A phenylalanine near the end of a helix marks this site on stress-induced-phosphoprotein 1 from Endopterygota. Around it lie tyrosines, small polar side chains and, farther off, several positive charges. The binder was a nanobody, with its binding loops called CDR1, CDR2 and CDR3.

The target: METAKMINLLKEKGNVALGSENYSEAIDIYTKAIQLDDKNHVLYSNRSAAYVKAGKYEEALQDANKTIELNPTWVKGYSRKGTALSFMQKYTEAISAYSDGK

The starting nanobody: QVQLQESGGGLVQAGGSLRLSCAASGSVSSIVIAGWYRQAPGKQRELVAHSHIIGNTEYADSVKGRFTISRDNAKNTVYLQMNSLKPEDTAVYYCNAFVEDRDGDVDAYWGQGTQVTVSS

Computed backbone of the complex, before any changes:
Amino acid sequence: METAKMINLLKEKGNVALGSENYSEAIDIYTKAIQLDDKNHVLYSNRSAAYVKAGKYEEALQDANKTIELNPTWVKGYSRKGTALSFMQKYTEAISAYSDGK
Amino acid sequence: QVQLQESGGGLVQAGGSLRLSCAASGSVSSIVIAGWYRQAPGKQRELVAHSHIIGNTEYADSVKGRFTISRDNAKNTVYLQMNSLKPEDTAVYYCNAFVEDRDGDVDAYWGQGTQVTVSS
Repeated sequence: METAKMINLLKEKGNVALGSENYSEAIDIYTKAIQLDDKNHVLYSNRSAAYVKAGKYEEALQDANKTIELNPTWVKGYSRKGTALSFMQKYTEAISAYSDGK
Repeated sequence: QVQLQESGGGLVQAGGSLRLSCAASGSVSSIVIAGWYRQAPGKQRELVAHSHIIGNTEYADSVKGRFTISRDNAKNTVYLQMNSLKPEDTAVYYCNAFVEDRDGDVDAYWGQGTQVTVSS
């Protein structure tokens, strides 16, 4: 199986776990996918969302920042950053992050 | 698309109370951060209060103890209870909301404003 196909299968499996509220499993699966391709901003974005659901907000923020680093024009990265910051009760910074995604 | 509609403004005597409402309609999944801002004539718009989806709130010093922000997530509605009103509270009050859609994208929206006038 090509590495690209393996990454897509892991991403889809992680998405199913996340949608089933299996947040630790989703995080583990996205982490495996990232080990195969550590420059795919979508994987970091998905893991950031899973980290928020798991209550791991600092880790979510780190992944949101990585998402933005890898694709600075992708609006979702800034939404991930704003959301992580908002759950960390850093509301001024969260609002700024949401605005940067425009 | 999301629209915010304020209501509840009006004329009230100093010491009185008003309750502002802001109803969100359209493609609303959740309101992550909701807020009220106000702008008096010749002044810049200033923050009055914020409410986060998990229940945390912030208030401007000038309104602490007198104003209470609250929300009804089932109705996608945000409230500002304004007690012990002073002439200095006279302003147009604007609702602001950071709304998450089903895809996880968060956008900011503003209402049209509602006038609050406090007479001495």

Residues are numbered sequentially along each chain, not by an antibody scheme. Every structure and outcome here was computed, not measured at the bench. Each candidate was built from the best design so far, the parent, and replaced it only if predicted to bind better.

## Candidate 1: I53L

In the binder's CDR2, Ile53 only grazed that phenylalanine, the target's Phe87. I53L made for a worse predicted binder. Leucine touched the ring just as lightly, so the contacts leave the loss unexplained.

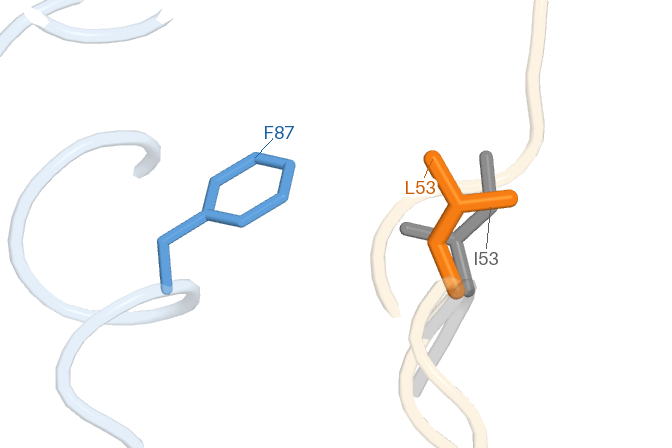
I53L beside the target's Phe87, with the old side chain in gray, the new one in orange and target residues in blue. The close-ups each come from a single predicted structure, whose polar contacts are dashed; the discussion ignores those that don't recur across predictions.

## Candidate 2: V32Y

V32Y enlarged a CDR1 valine that brushed the target's Ser86 and Tyr98. Compared with the parent, the candidate showed a loss of predicted affinity. The tyrosine packed against the target's Thr83 and Phe87, and the binder's Ile33 reached the target's Tyr91. Fitting the ring may have cost more than those contacts repaid.

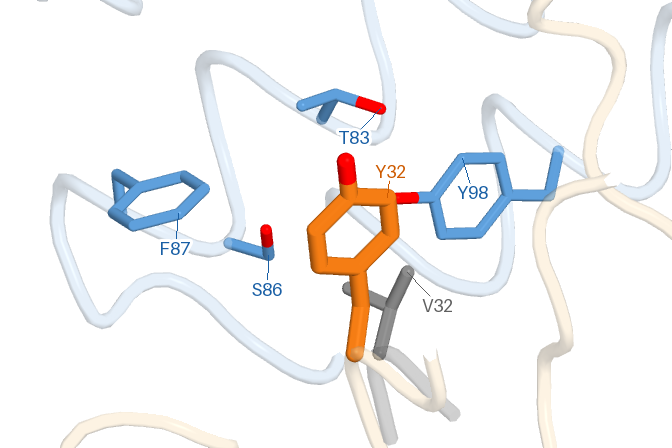
V32Y with the target's Thr83, Ser86, Phe87 and Tyr98.

## Candidate 3: G104S

Gly104 in CDR3 lay lightly against the target's Lys76, Ser79 and Arg80. With G104S, a great deal of predicted affinity was lost. No reliable pose emerged. Glycine allows backbone shapes that other residues resist, and this loop may need one.

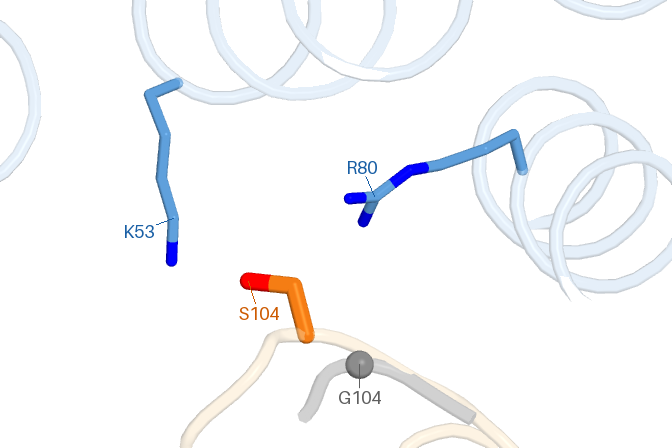
G104S with the target's Lys53 and Arg80.

## Candidate 4: I54W

Ile54 in CDR2 rested on the target's Phe87. I54W was predicted to reduce affinity sharply, and the complex could not be modelled with confidence. Tryptophan might seem a natural partner for an aromatic ring, but it was probably too bulky here.

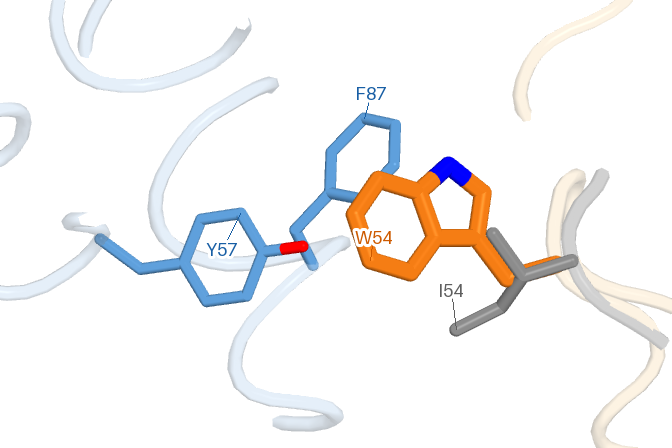
I54W laid onto the parent's pose, with the target's Tyr57 and Phe87.

## Candidate 5: N56V

Asn56, also in CDR2, hydrogen-bonded to Gln89 in a target loop. N56V gave a weaker binder in the prediction. Valine packed against the target's Gln89 and Tyr91, and the binder's Ile53 settled onto Phe87, but the hydrogen bond was gone. This spot may prefer a polar side chain.

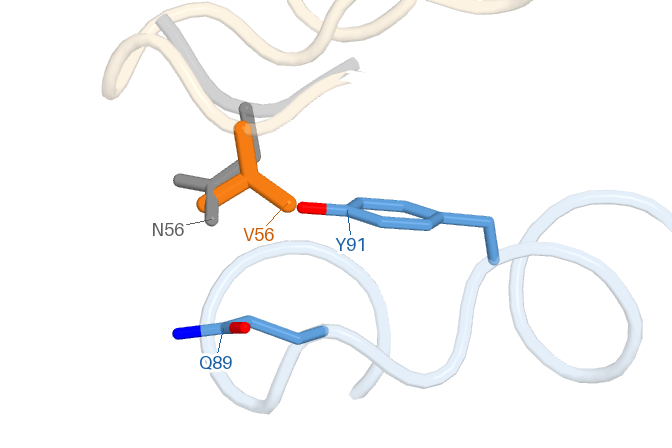
N56V with the target's Gln89 and Tyr91.

## Candidate 6: G104P

G104P replaced the CDR3 glycine that skimmed the target's Lys76, Ser79 and Arg80. Modelled affinity fell far below the parent's, with no dependable pose. Since serine and rigid proline fared alike, the loop probably needs glycine's flexibility or its lack of a side chain.

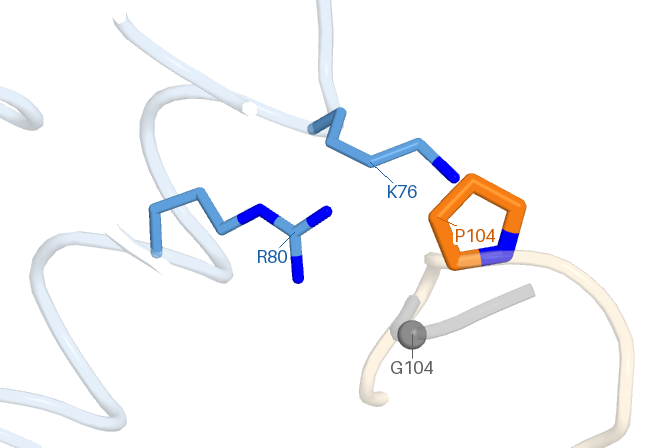
G104P laid onto the parent's pose, with the target's Lys76 and Arg80.

## Candidate 7: F98V and D103L

In CDR3, the binder's Phe98 packed against the target's Ile95 and Tyr98, while Asp103 made a backbone hydrogen bond to the target's Lys76. With F98V and D103L together, predicted affinity dropped, and the pose was uncertain. Losing the ring or losing a negative charge near lysine could each have hurt, and the pair cannot be separated.

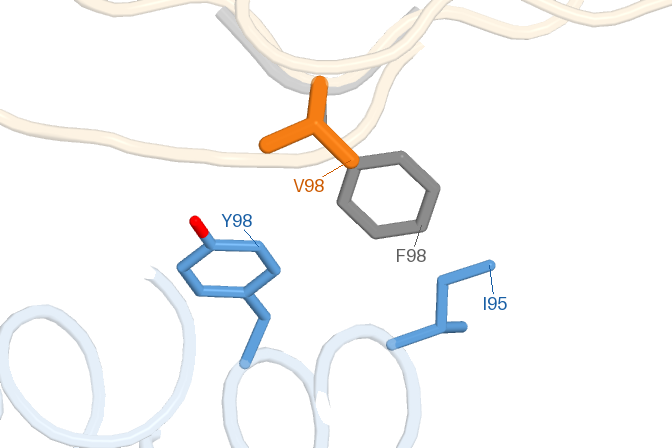
F98V laid onto the parent's pose, with the target's Ile95 and Tyr98.

## Candidate 8: N56S and D105N

The binder's Asn56 hydrogen-bonded to the target's Gln89, and Asp105 in CDR3 formed a salt bridge with the target's Lys76. N56S and D105N were together predicted to enhance affinity, and this candidate became the parent.

Ser56 hydrogen-bonded to the target's Tyr91 instead, while Asn105 only brushed Val75, Lys76 and Ser79. Neither substitution can take the credit alone, but the salt bridge was apparently dispensable, perhaps because exposed charges are already well satisfied by water.

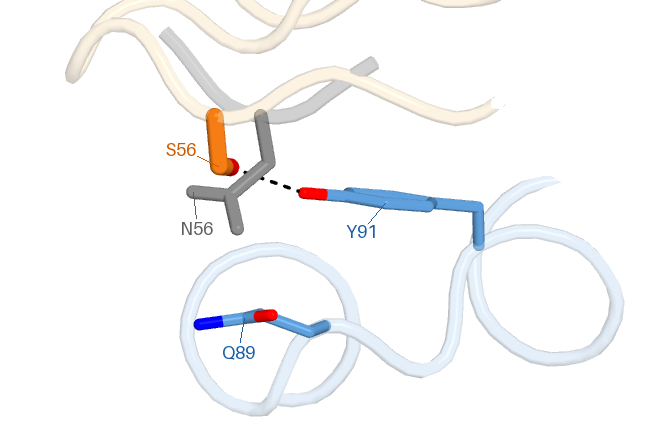
N56S with the target's Gln89 and Tyr91.

## Candidate 9: V106Q

Val106 in CDR3 packed against the target's Ser79 and Tyr98, and its backbone hydrogen-bonded to Ser79. V106Q made for a much worse predicted binder, with no trustworthy pose. A long, polar glutamine was probably a poor fit where compact valine had sat.

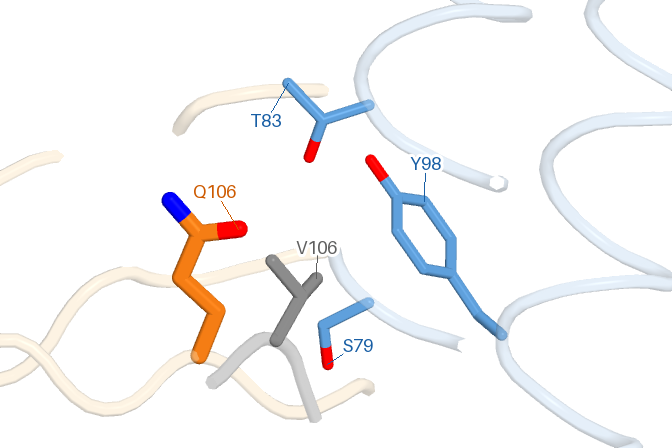
V106Q laid onto the parent's pose, with the target's Ser79, Thr83 and Tyr98.

## Candidate 10: F98Y

F98Y added a hydroxyl to the binder's ring that lay against the target's Ile95 and Tyr98. The candidate showed a gain in predicted affinity and became the parent. Tyrosine kept the same packing and made no new hydrogen bond to the target, so the contacts do not account for the gain.

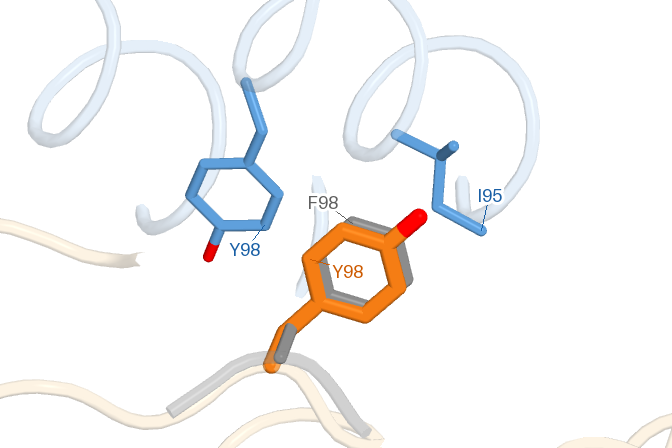
The binder's F98Y with the target's Ile95 and Tyr98.

## Candidate 11: Y98Q

Y98Q removed the binder's new tyrosine from its seat on the target's Ile95 and Tyr98. Much of the predicted affinity was lost, as was any confident pose. Taken with phenylalanine, tyrosine and the earlier valine pairing, this suggests the hydrophobic patch wants a broad aromatic face.

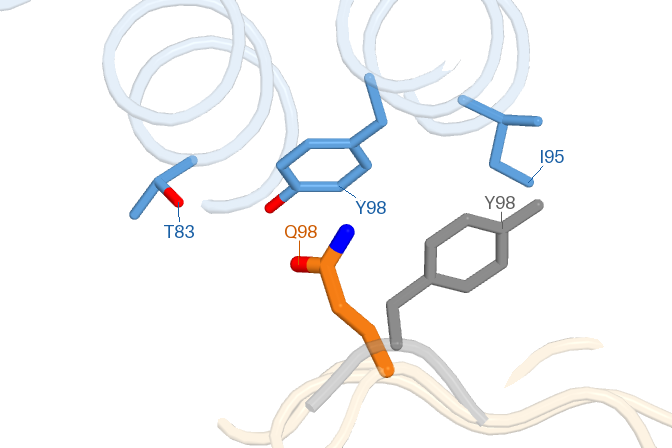
The binder's Y98Q laid onto the parent's pose, with the target's Thr83, Ile95 and Tyr98.

## Candidate 12: I33P and S56I

Ile33 in CDR1 packed against the target's Ser86, and Ser56 hydrogen-bonded to the target's Tyr91. I33P with S56I was predicted to reduce affinity greatly, and no convincing pose was found. Proline may have distorted the backbone, and isoleucine has no hydroxyl to offer. Either or both could be responsible.

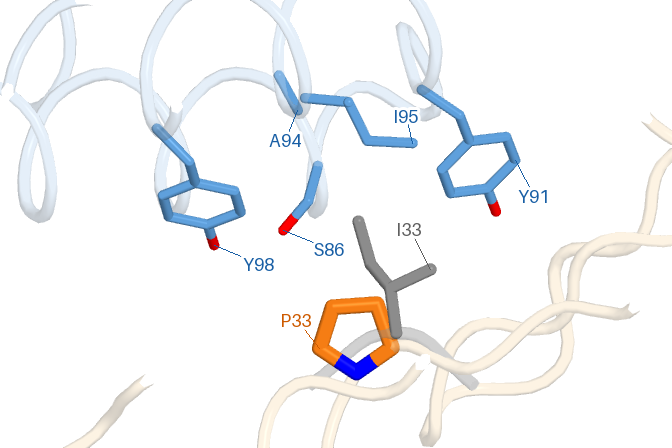
I33P laid onto the parent's pose, with the target's Ser86, Tyr91, Ala94, Ile95 and Tyr98.

## Candidate 13: V32N

The binder's Val32 barely reached the target's Ser86 and Tyr98. V32N produced a far weaker binder in the model. Asparagine hydrogen-bonded to Ser86, but the binder's Glu58 lost its packing on the target's Tyr91. As tyrosine had also fared worse, a small hydrophobic residue here may help shape the loop.

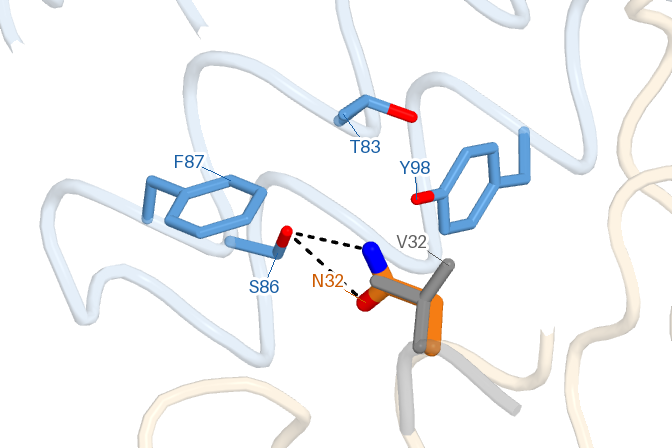
V32N with the target's Thr83, Ser86, Phe87 and Tyr98.

## Candidate 14: S56I and N105D

In this parent, Ser56 hydrogen-bonded to the target's Tyr91 and Asn105 leaned on the target's Lys76. The candidate carrying S56I and N105D showed a large loss of predicted affinity. Ile56 packed against the target's Gln89 with no hydrogen bond, and Asp105 merely grazed Val75, Lys76 and Ser79 without restoring the salt bridge. The result fits a polar preference at position 56, though it does not isolate one.

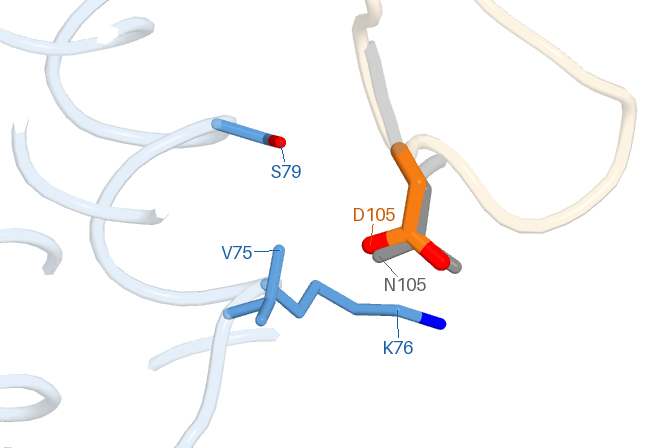
N105D with the target's Val75, Lys76 and Ser79.

## Candidate 15: H52F

His52 in CDR2 hydrogen-bonded to the backbone and side chain of the target's Ser86, and packed against Ser86, Phe87 and Tyr91. H52F lowered predicted affinity.

Phenylalanine kept only the Tyr91 packing. Elsewhere, the binder's Ile33 moved from the target's Ser86 to Ile95, its Ile54 met Gln89, and its Glu58 left Tyr91. Without histidine's ring nitrogens to hold Ser86, the interface seems to have shifted.

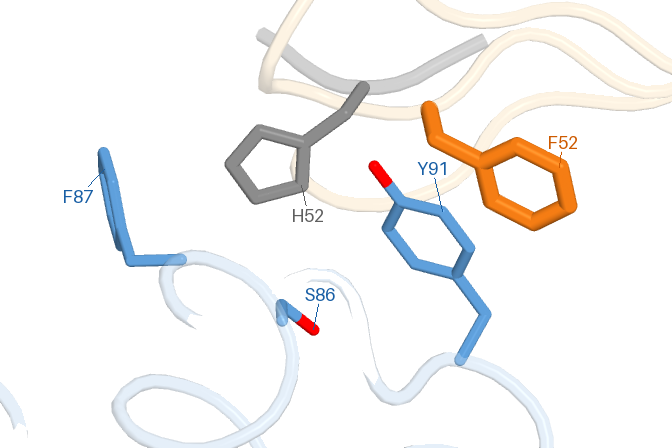
H52F with the target's Ser86, Phe87 and Tyr91.

## Candidate 16: V106I

V106I added one carbon to the CDR3 valine that packed against the target's Ser79 and Tyr98 and bonded to Ser79 through its backbone. It was predicted to reduce affinity. Isoleucine kept those contacts and added a backbone hydrogen bond to the target's Lys102, so they do not explain the loss. Given the glutamine result, space may simply be tight.

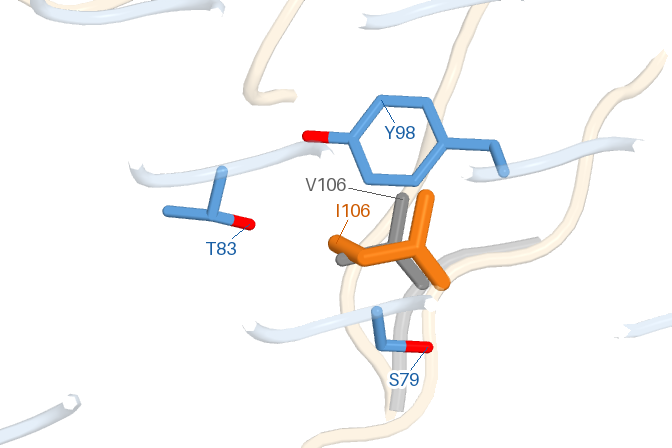
V106I with the target's Ser79, Thr83 and Tyr98.

## Candidate 17: H52Y

H52Y replaced the binder's histidine that hydrogen-bonded to the target's Ser86 and nestled against Phe87 and Tyr91. It made for a much poorer predicted binder. Tyrosine packed only against Tyr91, and its neighbours rearranged as they had with phenylalanine. Its hydroxyl did not recover the bonding to Ser86, which probably depends on histidine's smaller ring and the placement of its nitrogens.

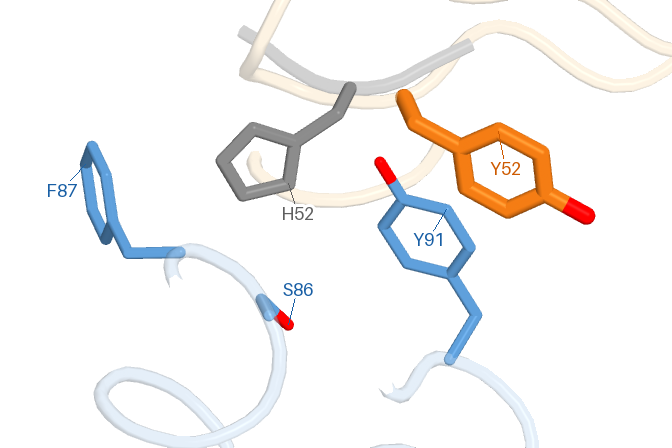
H52Y with the target's Ser86, Phe87 and Tyr91.

## Candidate 18: I54S

I54S shrank the CDR2 isoleucine that packed against the target's Phe87. The candidate showed higher predicted affinity and became the parent. Serine still packed against the ring, although the binder's Asp107 lost a salt bridge with the target's Lys102. The contacts offer no clear cause, but the contrast with tryptophan suggests that a small residue fits more easily.

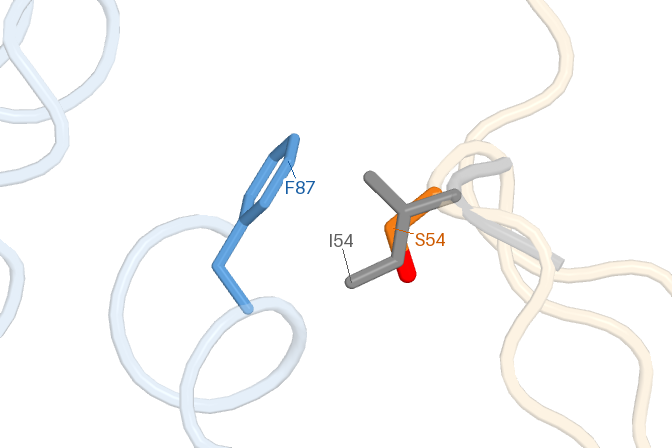
I54S with the target's Phe87.

## Candidate 19: N105A

The binder's Asn105 now made only glancing contact with the target's Val75, Lys76 and Ser79. With N105A, predicted affinity fell steeply. Alanine just brushed Ser79, and the binder's Asp107 regained its salt bridge with the target's Lys102. So small a change in contacts hardly explains the drop, though asparagine may help hold CDR3 in shape.

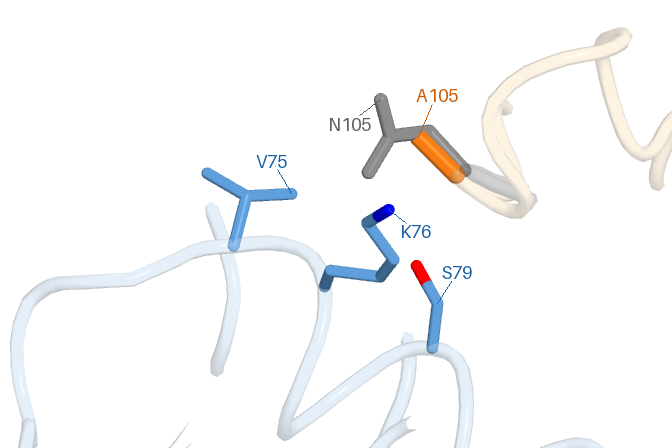
N105A with the target's Val75, Lys76 and Ser79.

## The resulting design

The best design was candidate 18, carrying I54S, N56S, F98Y and D105N. It was predicted to bind far better than the starting nanobody, with a confidently modelled interface.

Its sequence: QVQLQESGGGLVQAGGSLRLSCAASGSVSSIVIAGWYRQAPGKQRELVAHSHISGSTEYADSVKGRFTISRDNAKNTVYLQMNSLKPEDTAVYYCNAYVEDRDGNVDAYWGQGTQVTVSS

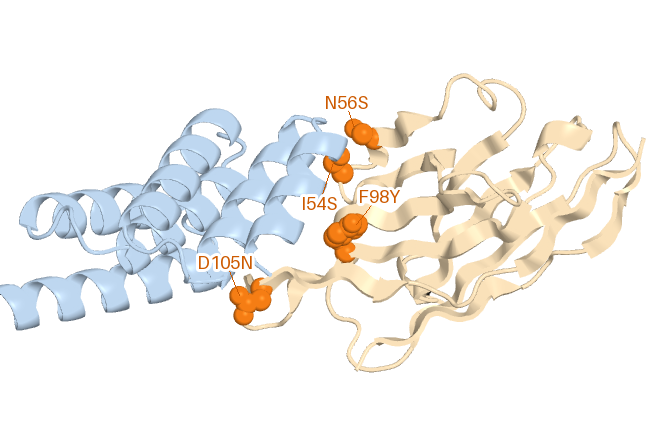
The whole final complex, with the target in pale blue, the binder in pale orange and the side chains that differ from the start as orange spheres.

## What this target wants

The predictions favor an interface built on two patches. At the target's Ser86, Phe87 and Tyr91, they favor histidine at binder position 52 for both hydrogen bonding and packing. It was flanked by Ile33 on Ser86, Ile53 and a small Ser54 on Phe87, and Glu58 on Tyr91. A small polar residue appears to suit position 56, although serine arrived in a pair and its bond to Tyr91 was not among the final contacts.

At the target's Ser79, Ile95 and Tyr98, they favor an aromatic ring at binder position 98, preferably tyrosine, and a compact valine at 106. The backbones of the binder's Asp103 and Val106 tied CDR3 to the target's Lys76 and Ser79. The binder's Val32, Gly104 and Asn105 touched little, yet appear worth keeping.

The predictions argue against larger rings at binder position 52, bulk at 54, branched hydrophobic residues at 56 and anything longer than valine at 106. They also caution against chasing contacts for their own sake: several candidates gained packing, a hydrogen bond or a salt bridge and were still predicted to bind worse.